Designing a minibinder against a HigB family toxin

The target is a bacterial HigB family toxin from a type II toxin-antitoxin system: MKLRGVRTLEKFKKKHADVSGPLNAWRAEVEAAQWEGPQAVKERFPHASILADNRIIFNIKGNHYRLVVQVRYVNQLVMIEWIGTHAEYDKKTFG

The starting binder is a helical design of 73 residues: MKKKSKRMKRRRRRQLRRNKRLYRRRARRLIRKKGVDVDEDDEEEIDDMIEFYAVDGDEKQFMKMLMKLLKSQ

Structure prediction before any mutation:
Amino acid sequence: MKLRGVRTLEKFKKKHADVSGPLNAWRAEVEAAQWEGPQAVKERFPHASILADNRIIFNIKGNHYRLVVQVRYVNQLVMIEWIGTHAEYDKKTFG
Amino acid sequence: MKKKSKRMKRRRRRQLRRNKRLYRRRARRLIRKKGVDVDEDDEEEIDDMIEFYAVDGDEKQFMKMLMKLLKSQ
Repeated sequence: MKLRGVRTLEKFKKKHADVSGPLNAWRAEVEAAQWEGPQAVKERFPHASILADNRIIFNIKGNHYRLVVQVRYVNQLVMIEWIGTHAEYDKKTFG
Repeated sequence: MKKKSKRMKRRRRRQLRRNKRLYRRRARRLIRKKGVDVDEDDEEEIDDMIEFYAVDGDEKQFMKMLMKLLKSQ
């Protein structure tokens, strides 16, 4: 998959040093993958949440961080839409 | 059946082209208005956002993501 919006990830890594290793591992996995649908994502990331409109929530470093993306399977594209702590995610959904 | 599919395909392609033109115009206007200096990496990121969000015509999300990119300057 081709990853876009990576500036969001780079800013987050500067603020949260402990996320860098797990996030780099996630990025490498996604960039090597050729997902054809949400089933392929769940096979690799069983704890990922599949949402409407091809949005996916990944857990990064266990349950500490949530990463929200949108996927275009036909184009093999992943757009980074948001990353934050579990608490920040819960606060965002109260919005 | 085949005629219907071909008409839907052409309509979708025209809509995609209109959305790309619209989003690129909006991006240029916003960059000028804010006086932000965008480099080649930012321009590439903007091009990818246009390609991504123009497919389904998600203008709201495109503008949100563009604002985030320009804010990070």

The site centres on target strands bearing hydrophobic L77 and M79, polar Q70, and charged R4, R55, R72 and E81. A neighbouring helix adds R7, T8 and K11. At the start, the binder's second helix lays F52 and Y53 on the strands and pairs D42 and D48 with target R7 and R4, while its third helix meets target E81. All structures and binding effects here are model predictions, and experiments might show something different.

Trial 1. Do D42->Y and S72->A leave binding unchanged?

Result: Yes, predicted binding is about the same. Binder D42 forms a salt bridge with target R7, which neutral tyrosine cannot do, while S72, in the third helix, only grazes target R7 and K11. The variant cannot be placed reliably, so its contacts offer no explanation. Neither replacement is kept.

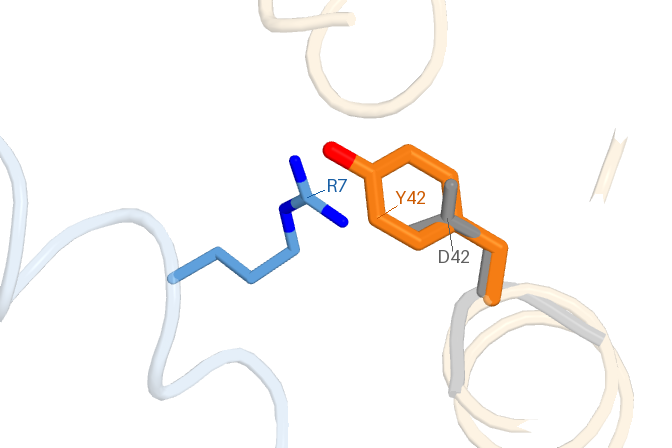
D42->Y near target R7, with the variant laid onto the earlier pose, the old side chain gray, the new one orange and target residues blue. Throughout, dashed lines are the polar contacts of just the one model drawn; the description keeps to bonds found in a majority of the models.

Trial 2. What is the call on Q61->N: keep, cut, or indifferent?

Result: Indifferent; predicted binding is flat. Binder Q61, in the third helix, hydrogen bonds to target E81. Asparagine offers the same amide on a shorter arm, though where it lands is uncertain. The starting design remains the running best.

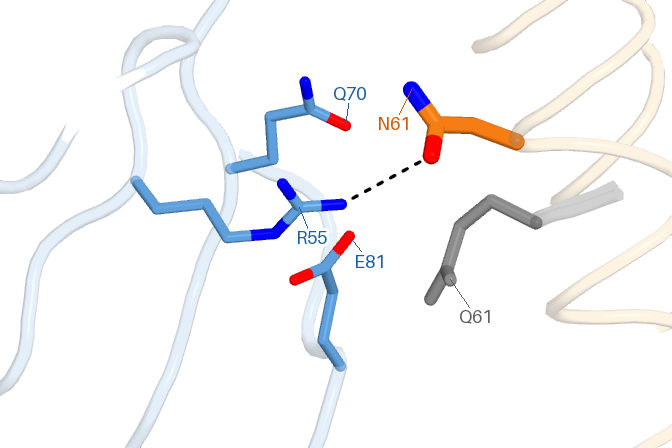
Q61->N with target R55, Q70 and E81.

Trial 3. Does the Y53->P variant hold on to the target more tightly?

Result: Seemingly not; its modelled grip loosens. Binder Y53 rests on target M79 and hydrogen bonds to E81. No dependable pose emerges, but proline lacks both the aromatic ring and the hydroxyl, and probably distorts the second helix too. Tyrosine stays.

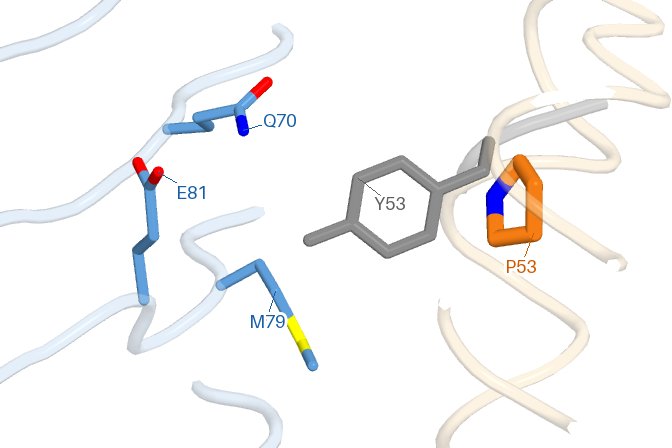
Y53->P with target Q70, M79 and E81.

Trial 4. Do F52->R and L69->V leave binding unchanged?

Result: No, predicted binding goes down. Binder F52 lies against target Q70, V71, R72, L77 and M79, and L69 leans on target R7. Putting arginine on a largely hydrophobic patch beside another arginine is a plausible cause, but the pose is uncertain and the smaller valine may contribute. Both are dropped.

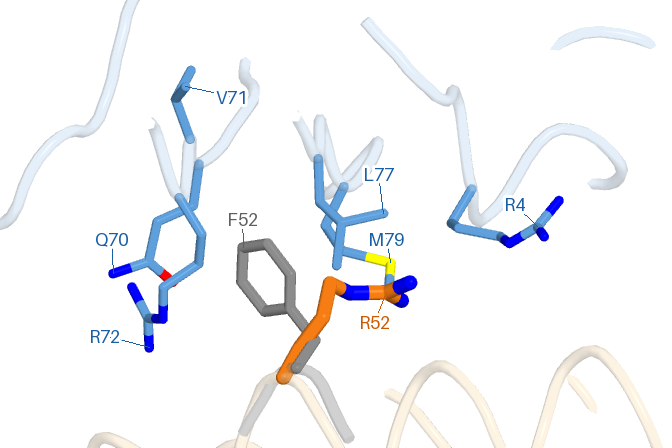
F52->R, laid onto the earlier pose, with target Q70, R72, L77 and M79.

Trial 5. Keep, cut, or indifferent on E45->D?

Result: Indifferent; computed binding hardly moves. Binder E45 hydrogen bonds to the backbone of target G5, whereas the shorter aspartate forms a salt bridge with target R7. Binder D48 takes over the bond to G5 but loses its bridge to R4, so gains and losses may cancel. The running best stands.

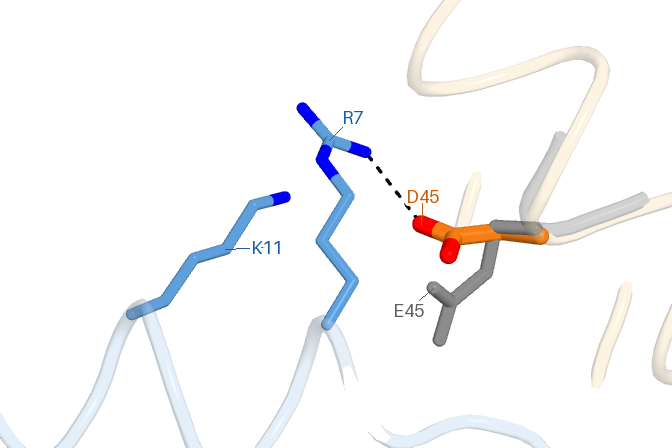
E45->D with target R7 and K11, the old binder laid onto the new pose.

Trial 6. Does the variant with D42->H and D48->Y grip more tightly?

Result: Seemingly not; it is predicted to hold more loosely. Both aspartates sit in the binder's second helix, pairing with target R7 and R4 respectively. Removing their negative charge likely weakens attraction to this basic edge, although the variant has no trustworthy pose and neither replacement can be singled out. Both are discarded.

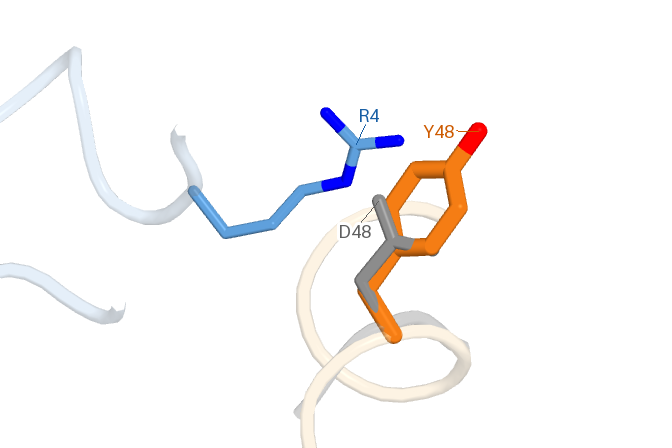
D48->Y with target R4.

Trial 7. Is binding unchanged by D56->R and L69->P?

Result: No, it is predicted to fall. Binder D56, in the loop after the second helix, forms a salt bridge with target R72, which arginine would be expected to repel. Proline in place of L69, which touches target R7, could also disrupt the third helix. The pose is unresolved, either could be responsible, and neither is kept.

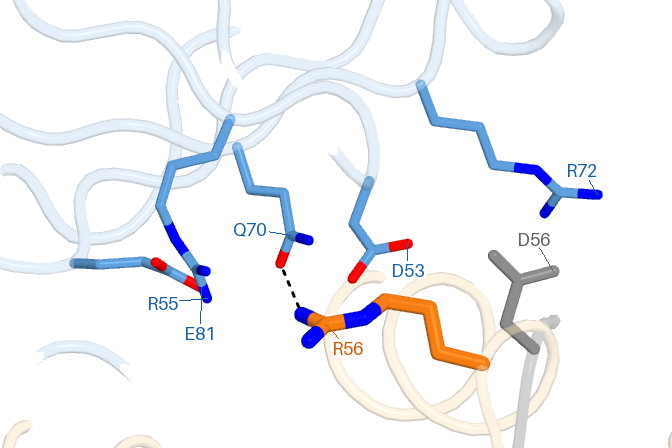
D56->R with target D53, R55 and R72.

Trial 8. What is the call on E45->I with K64->R: keep, cut, or indifferent?

Result: Keep; predicted binding improves. Binder I45 gives up the hydrogen bond to target G5 and packs against R7, whose long carbon stem can suit a hydrophobic neighbour. Binder K64 sits near the like charge of target K92; R64 forms a salt bridge with E81, though it nears positive R55. The pose shifts, pairing binder D41 with target R7 and D42 with K11. The credit cannot be divided, and both replacements enter the running best.

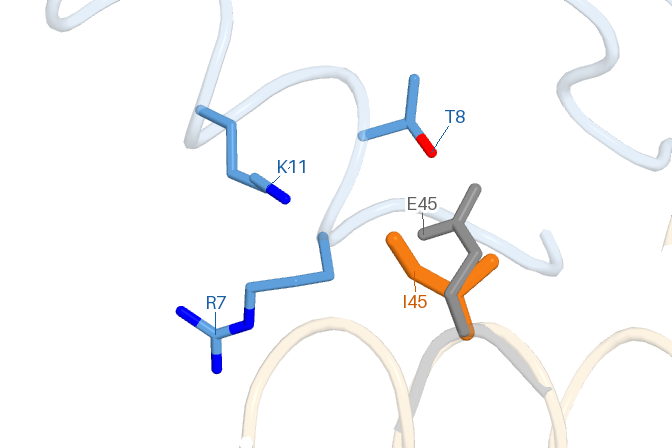
E45->I with target R7, T8 and K11, the old binder laid onto the new pose.

Trial 9. Does the M65->H variant hold on more tightly?

Result: Seemingly not; its predicted grip stays similar. Binder M65, in the third helix, touches target E81. Histidine also reaches M79 and hydrogen bonds to the backbone of E81, but binder R64 loses its salt bridge to E81, perhaps offsetting the gain. The running best retains methionine.

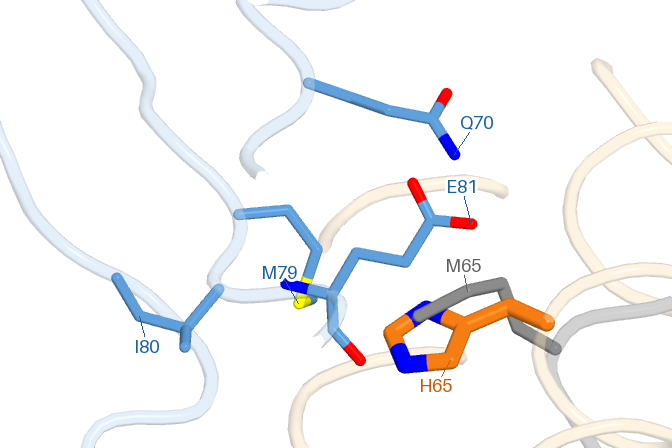
M65->H with target Q70, M79, I80 and E81.

Trial 10. Do K20->M and V55->I leave binding unchanged?

Result: No, computed binding goes up. Binder position 20, in the first helix, has no lasting target contact either way. At the end of the second helix, V55 touches target N75, and the larger isoleucine reaches R72 as well. Binder E51 also pairs with target R4, and Y53 and Q61 hydrogen bond to E81. Isoleucine is the likelier contributor, though it is not tested alone here. Both are carried forward.

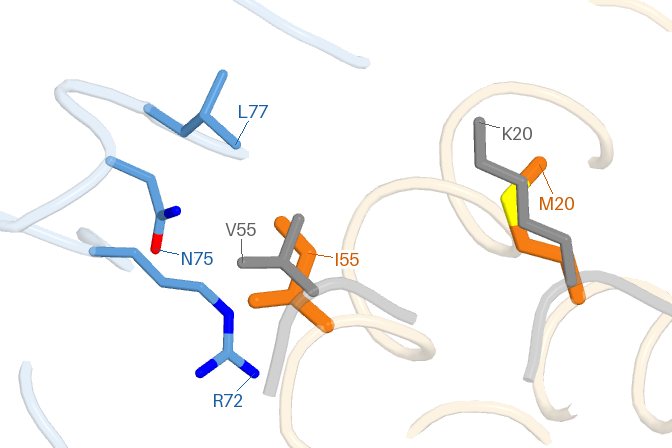
V55->I and K20->M, with target R72, N75 and L77.

Trial 11. Keep, cut, or indifferent on M65->H in this new background?

Result: Keep; modelled binding improves. As before, histidine adds packing on target M79 and a hydrogen bond to the E81 backbone. This time binder K68 gains a salt bridge with E81, while Y53 moves from target M79 and E81 to Q70. The value of H65 apparently depends on the surrounding arrangement, and it now joins the running best.

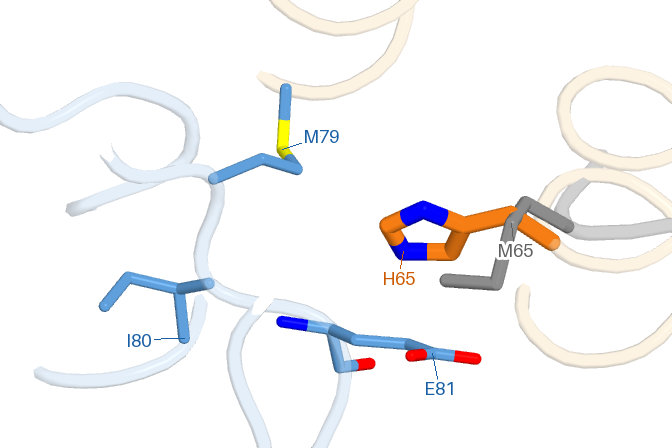
M65->H with target M79, I80 and E81.

Trial 12. Does the K68->S variant hold on to the target more tightly?

Result: Seemingly yes, by prediction, and it becomes the running best. Binder K68 bridges to target E81, whereas serine merely brushes W82 and K92. Far from this spot, binder D39 gains a salt bridge with target K11. The contacts do not readily explain the improvement, though shedding a positive charge near target K92 might help.

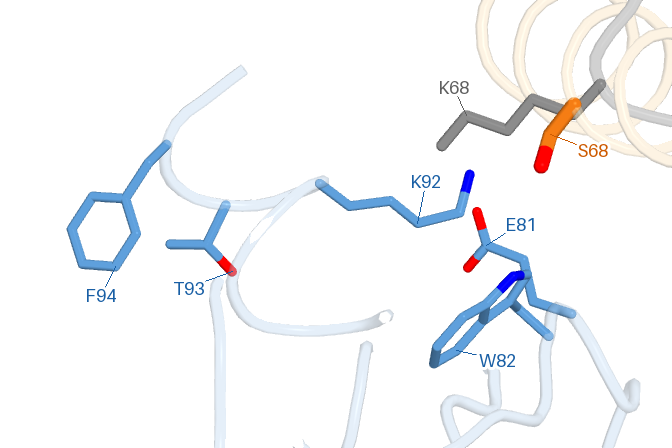
K68->S with target E81, W82 and K92.

Trial 13. Do L22->R and Q61->N leave binding unchanged?

Result: Yes, predicted binding is essentially level. Binder position 22, in the first helix, makes no steady contact with either side chain. Binder Q61 now hydrogen bonds to target R55 and Q70; asparagine preserves the bond to R55 and still touches Q70, which may be enough. Neither replacement is adopted.

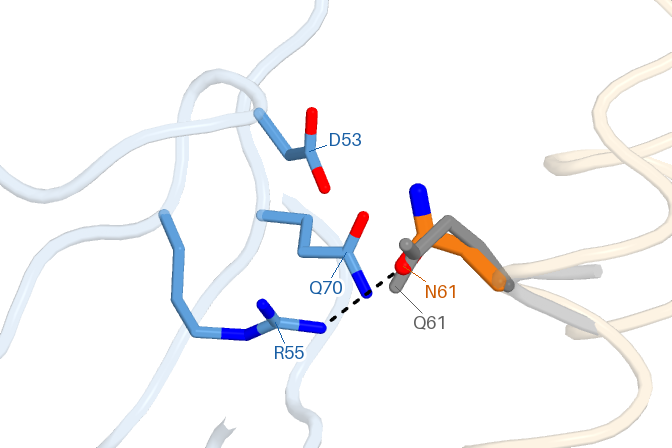
Q61->N with target D53, R55 and Q70.

Trial 14. What is the call on H65->K: keep, cut, or indifferent?

Result: Cut; predicted binding worsens sharply, and the pose becomes unreliable. Binder H65 fits against target M79 and E81 and bonds to the E81 backbone. Lysine might seem a natural partner for glutamate, but methionine and histidine both fare better, suggesting that this close-packed spot tolerates a full positive charge poorly.

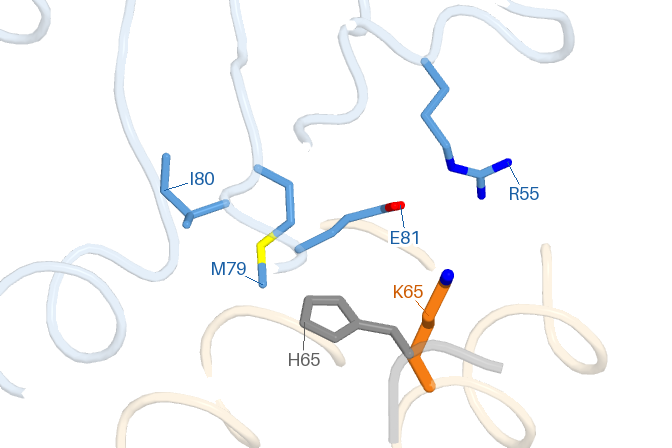
H65->K with target R55, M79, I80 and E81.

Trial 15. Does the F52->V variant grip more tightly?

Result: Seemingly not; its computed grip loosens. The ring of binder F52 spans target Q70, R72, L77 and M79, while valine touches only R4 and M79. Binder I55 also loses R72. Hydrophobic character alone appears insufficient without the size to cover this patch, so phenylalanine stays.

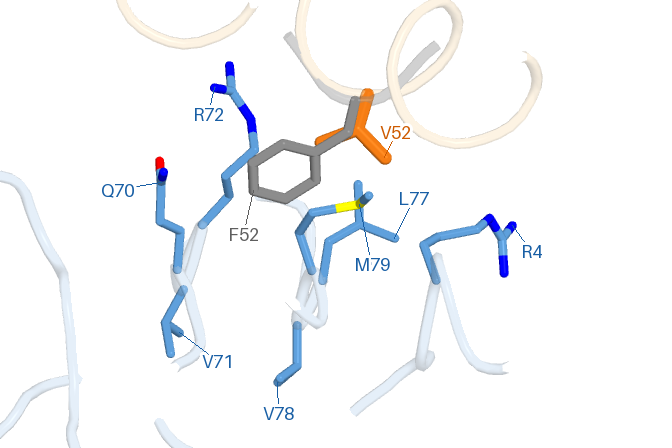
F52->V with target R4, Q70, R72, L77 and M79.

Trial 16. Is binding unchanged by I55->V and R64->A?

Result: No, predicted binding declines. Binder I55 packs against target R72 and N75, but valine scarcely reaches N75. Alanine removes the like-charge encounter of binder R64 with target R55, yet makes no steady contact, and binder Q61 loses its bond to R55. Reduced packing at 55 would agree with trial 10, though either replacement may matter. Both are dropped.

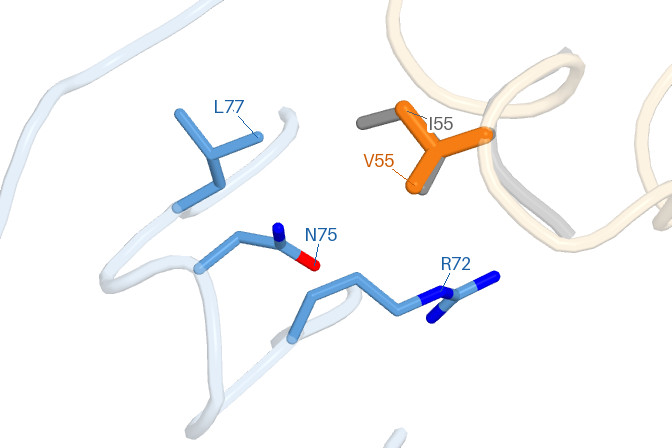
I55->V with target R72, N75 and L77.

Trial 17. Keep, cut, or indifferent on Q61->N alone in the running best?

Result: Indifferent; modelled binding is flat. Asparagine again keeps the hydrogen bond to target R55 and touches Q70 without bonding to it. Binder D39 loses its bridge to target K11, suggesting that this pairing is dispensable. Glutamine stays.

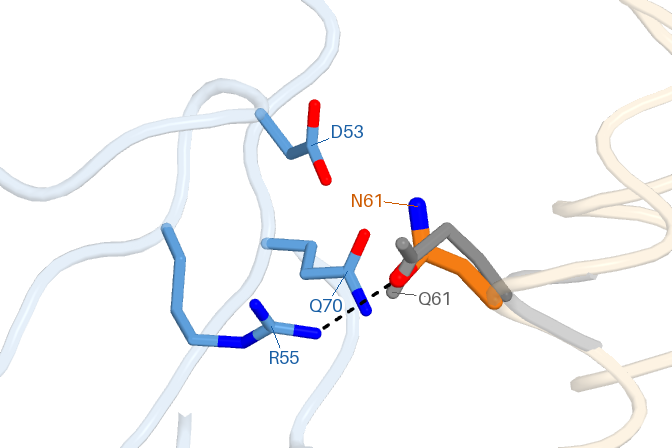
Q61->N beside target D53, R55 and Q70.

Trial 18. Does the variant with D42->Y and D56->Q hold on more tightly?

Result: Seemingly not; its predicted hold weakens. Binder Y42 lies against target K11 instead of forming a salt bridge, and Q56 hardly touches target R72, where aspartate both packs and pairs. Binder D41 and D58 pick up bridges to K11 and R72, apparently without making up the loss, and I55 slips off R72. Neither replacement is kept.

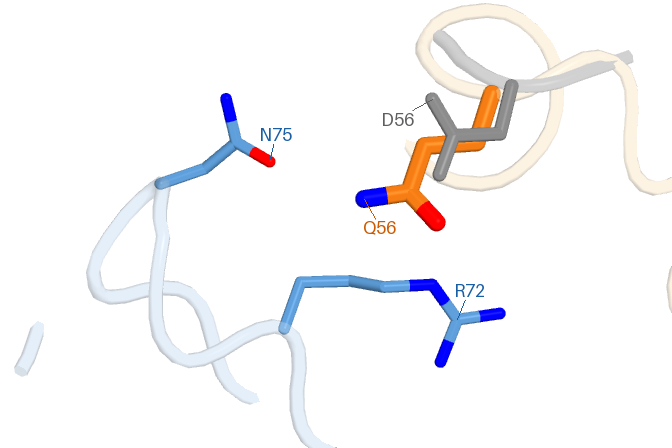
D56->Q with target R72 and N75.

Trial 19. Do D56->Q and Q61->D leave binding unchanged?

Result: No, computed binding goes down. Binder Q56 again gives up the bridge to target R72. D61 trades hydrogen bonds to target R55 and Q70 for a salt bridge with R55, while binder Y53 loses Q70 and I55 loses R72. Every variant lacking D56 fares worse, which points to that acid, although it is never replaced alone. Both are discarded.

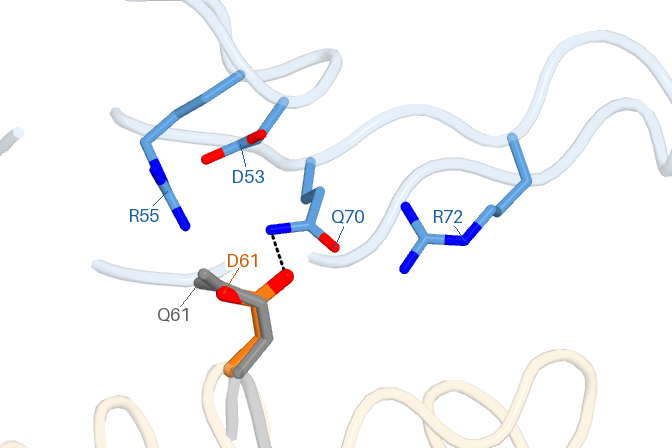
Q61->D with target D53, R55, Q70 and R72.

The overall best design comes from trial 12 and carries K20->M, E45->I, V55->I, K64->R, M65->H and K68->S. It has a confidently modelled interface and is predicted to bind far better than the start: MKKKSKRMKRRRRRQLRRNMRLYRRRARRLIRKKGVDVDEDDEEIIDDMIEFYAIDGDEKQFMRHLMSLLKSQ

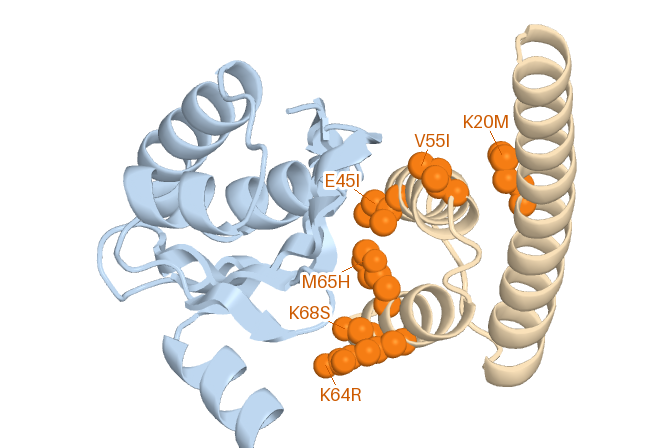
The final complex, with the target pale blue, the binder pale orange and side chains that differ from the start as orange spheres.

What does this target want from a binder? The predictions favor a large aromatic at binder position 52, covering target L77 and M79, with Y53 beside it. They favor histidine at 65, in the right background, to pack on target M79 and bond to the E81 backbone. Isoleucine at 45 and 55 appears to suit the stems of target R7 and R72, though each arrives with a second replacement. Around this core, they favor acids facing the target's positive charges: D56 for R72, and D39, D41, D42 and E44 for R7 and K11. Binder position 61 accepts either amide, and serine is preferred to lysine at 68.

The predictions argue most strongly against lysine at 65, and also against a small side chain at 52 and proline at 53. Evidence from paired replacements further discourages arginine at 52, losing the acid at 56, and removing the acids at 42 and 48 together.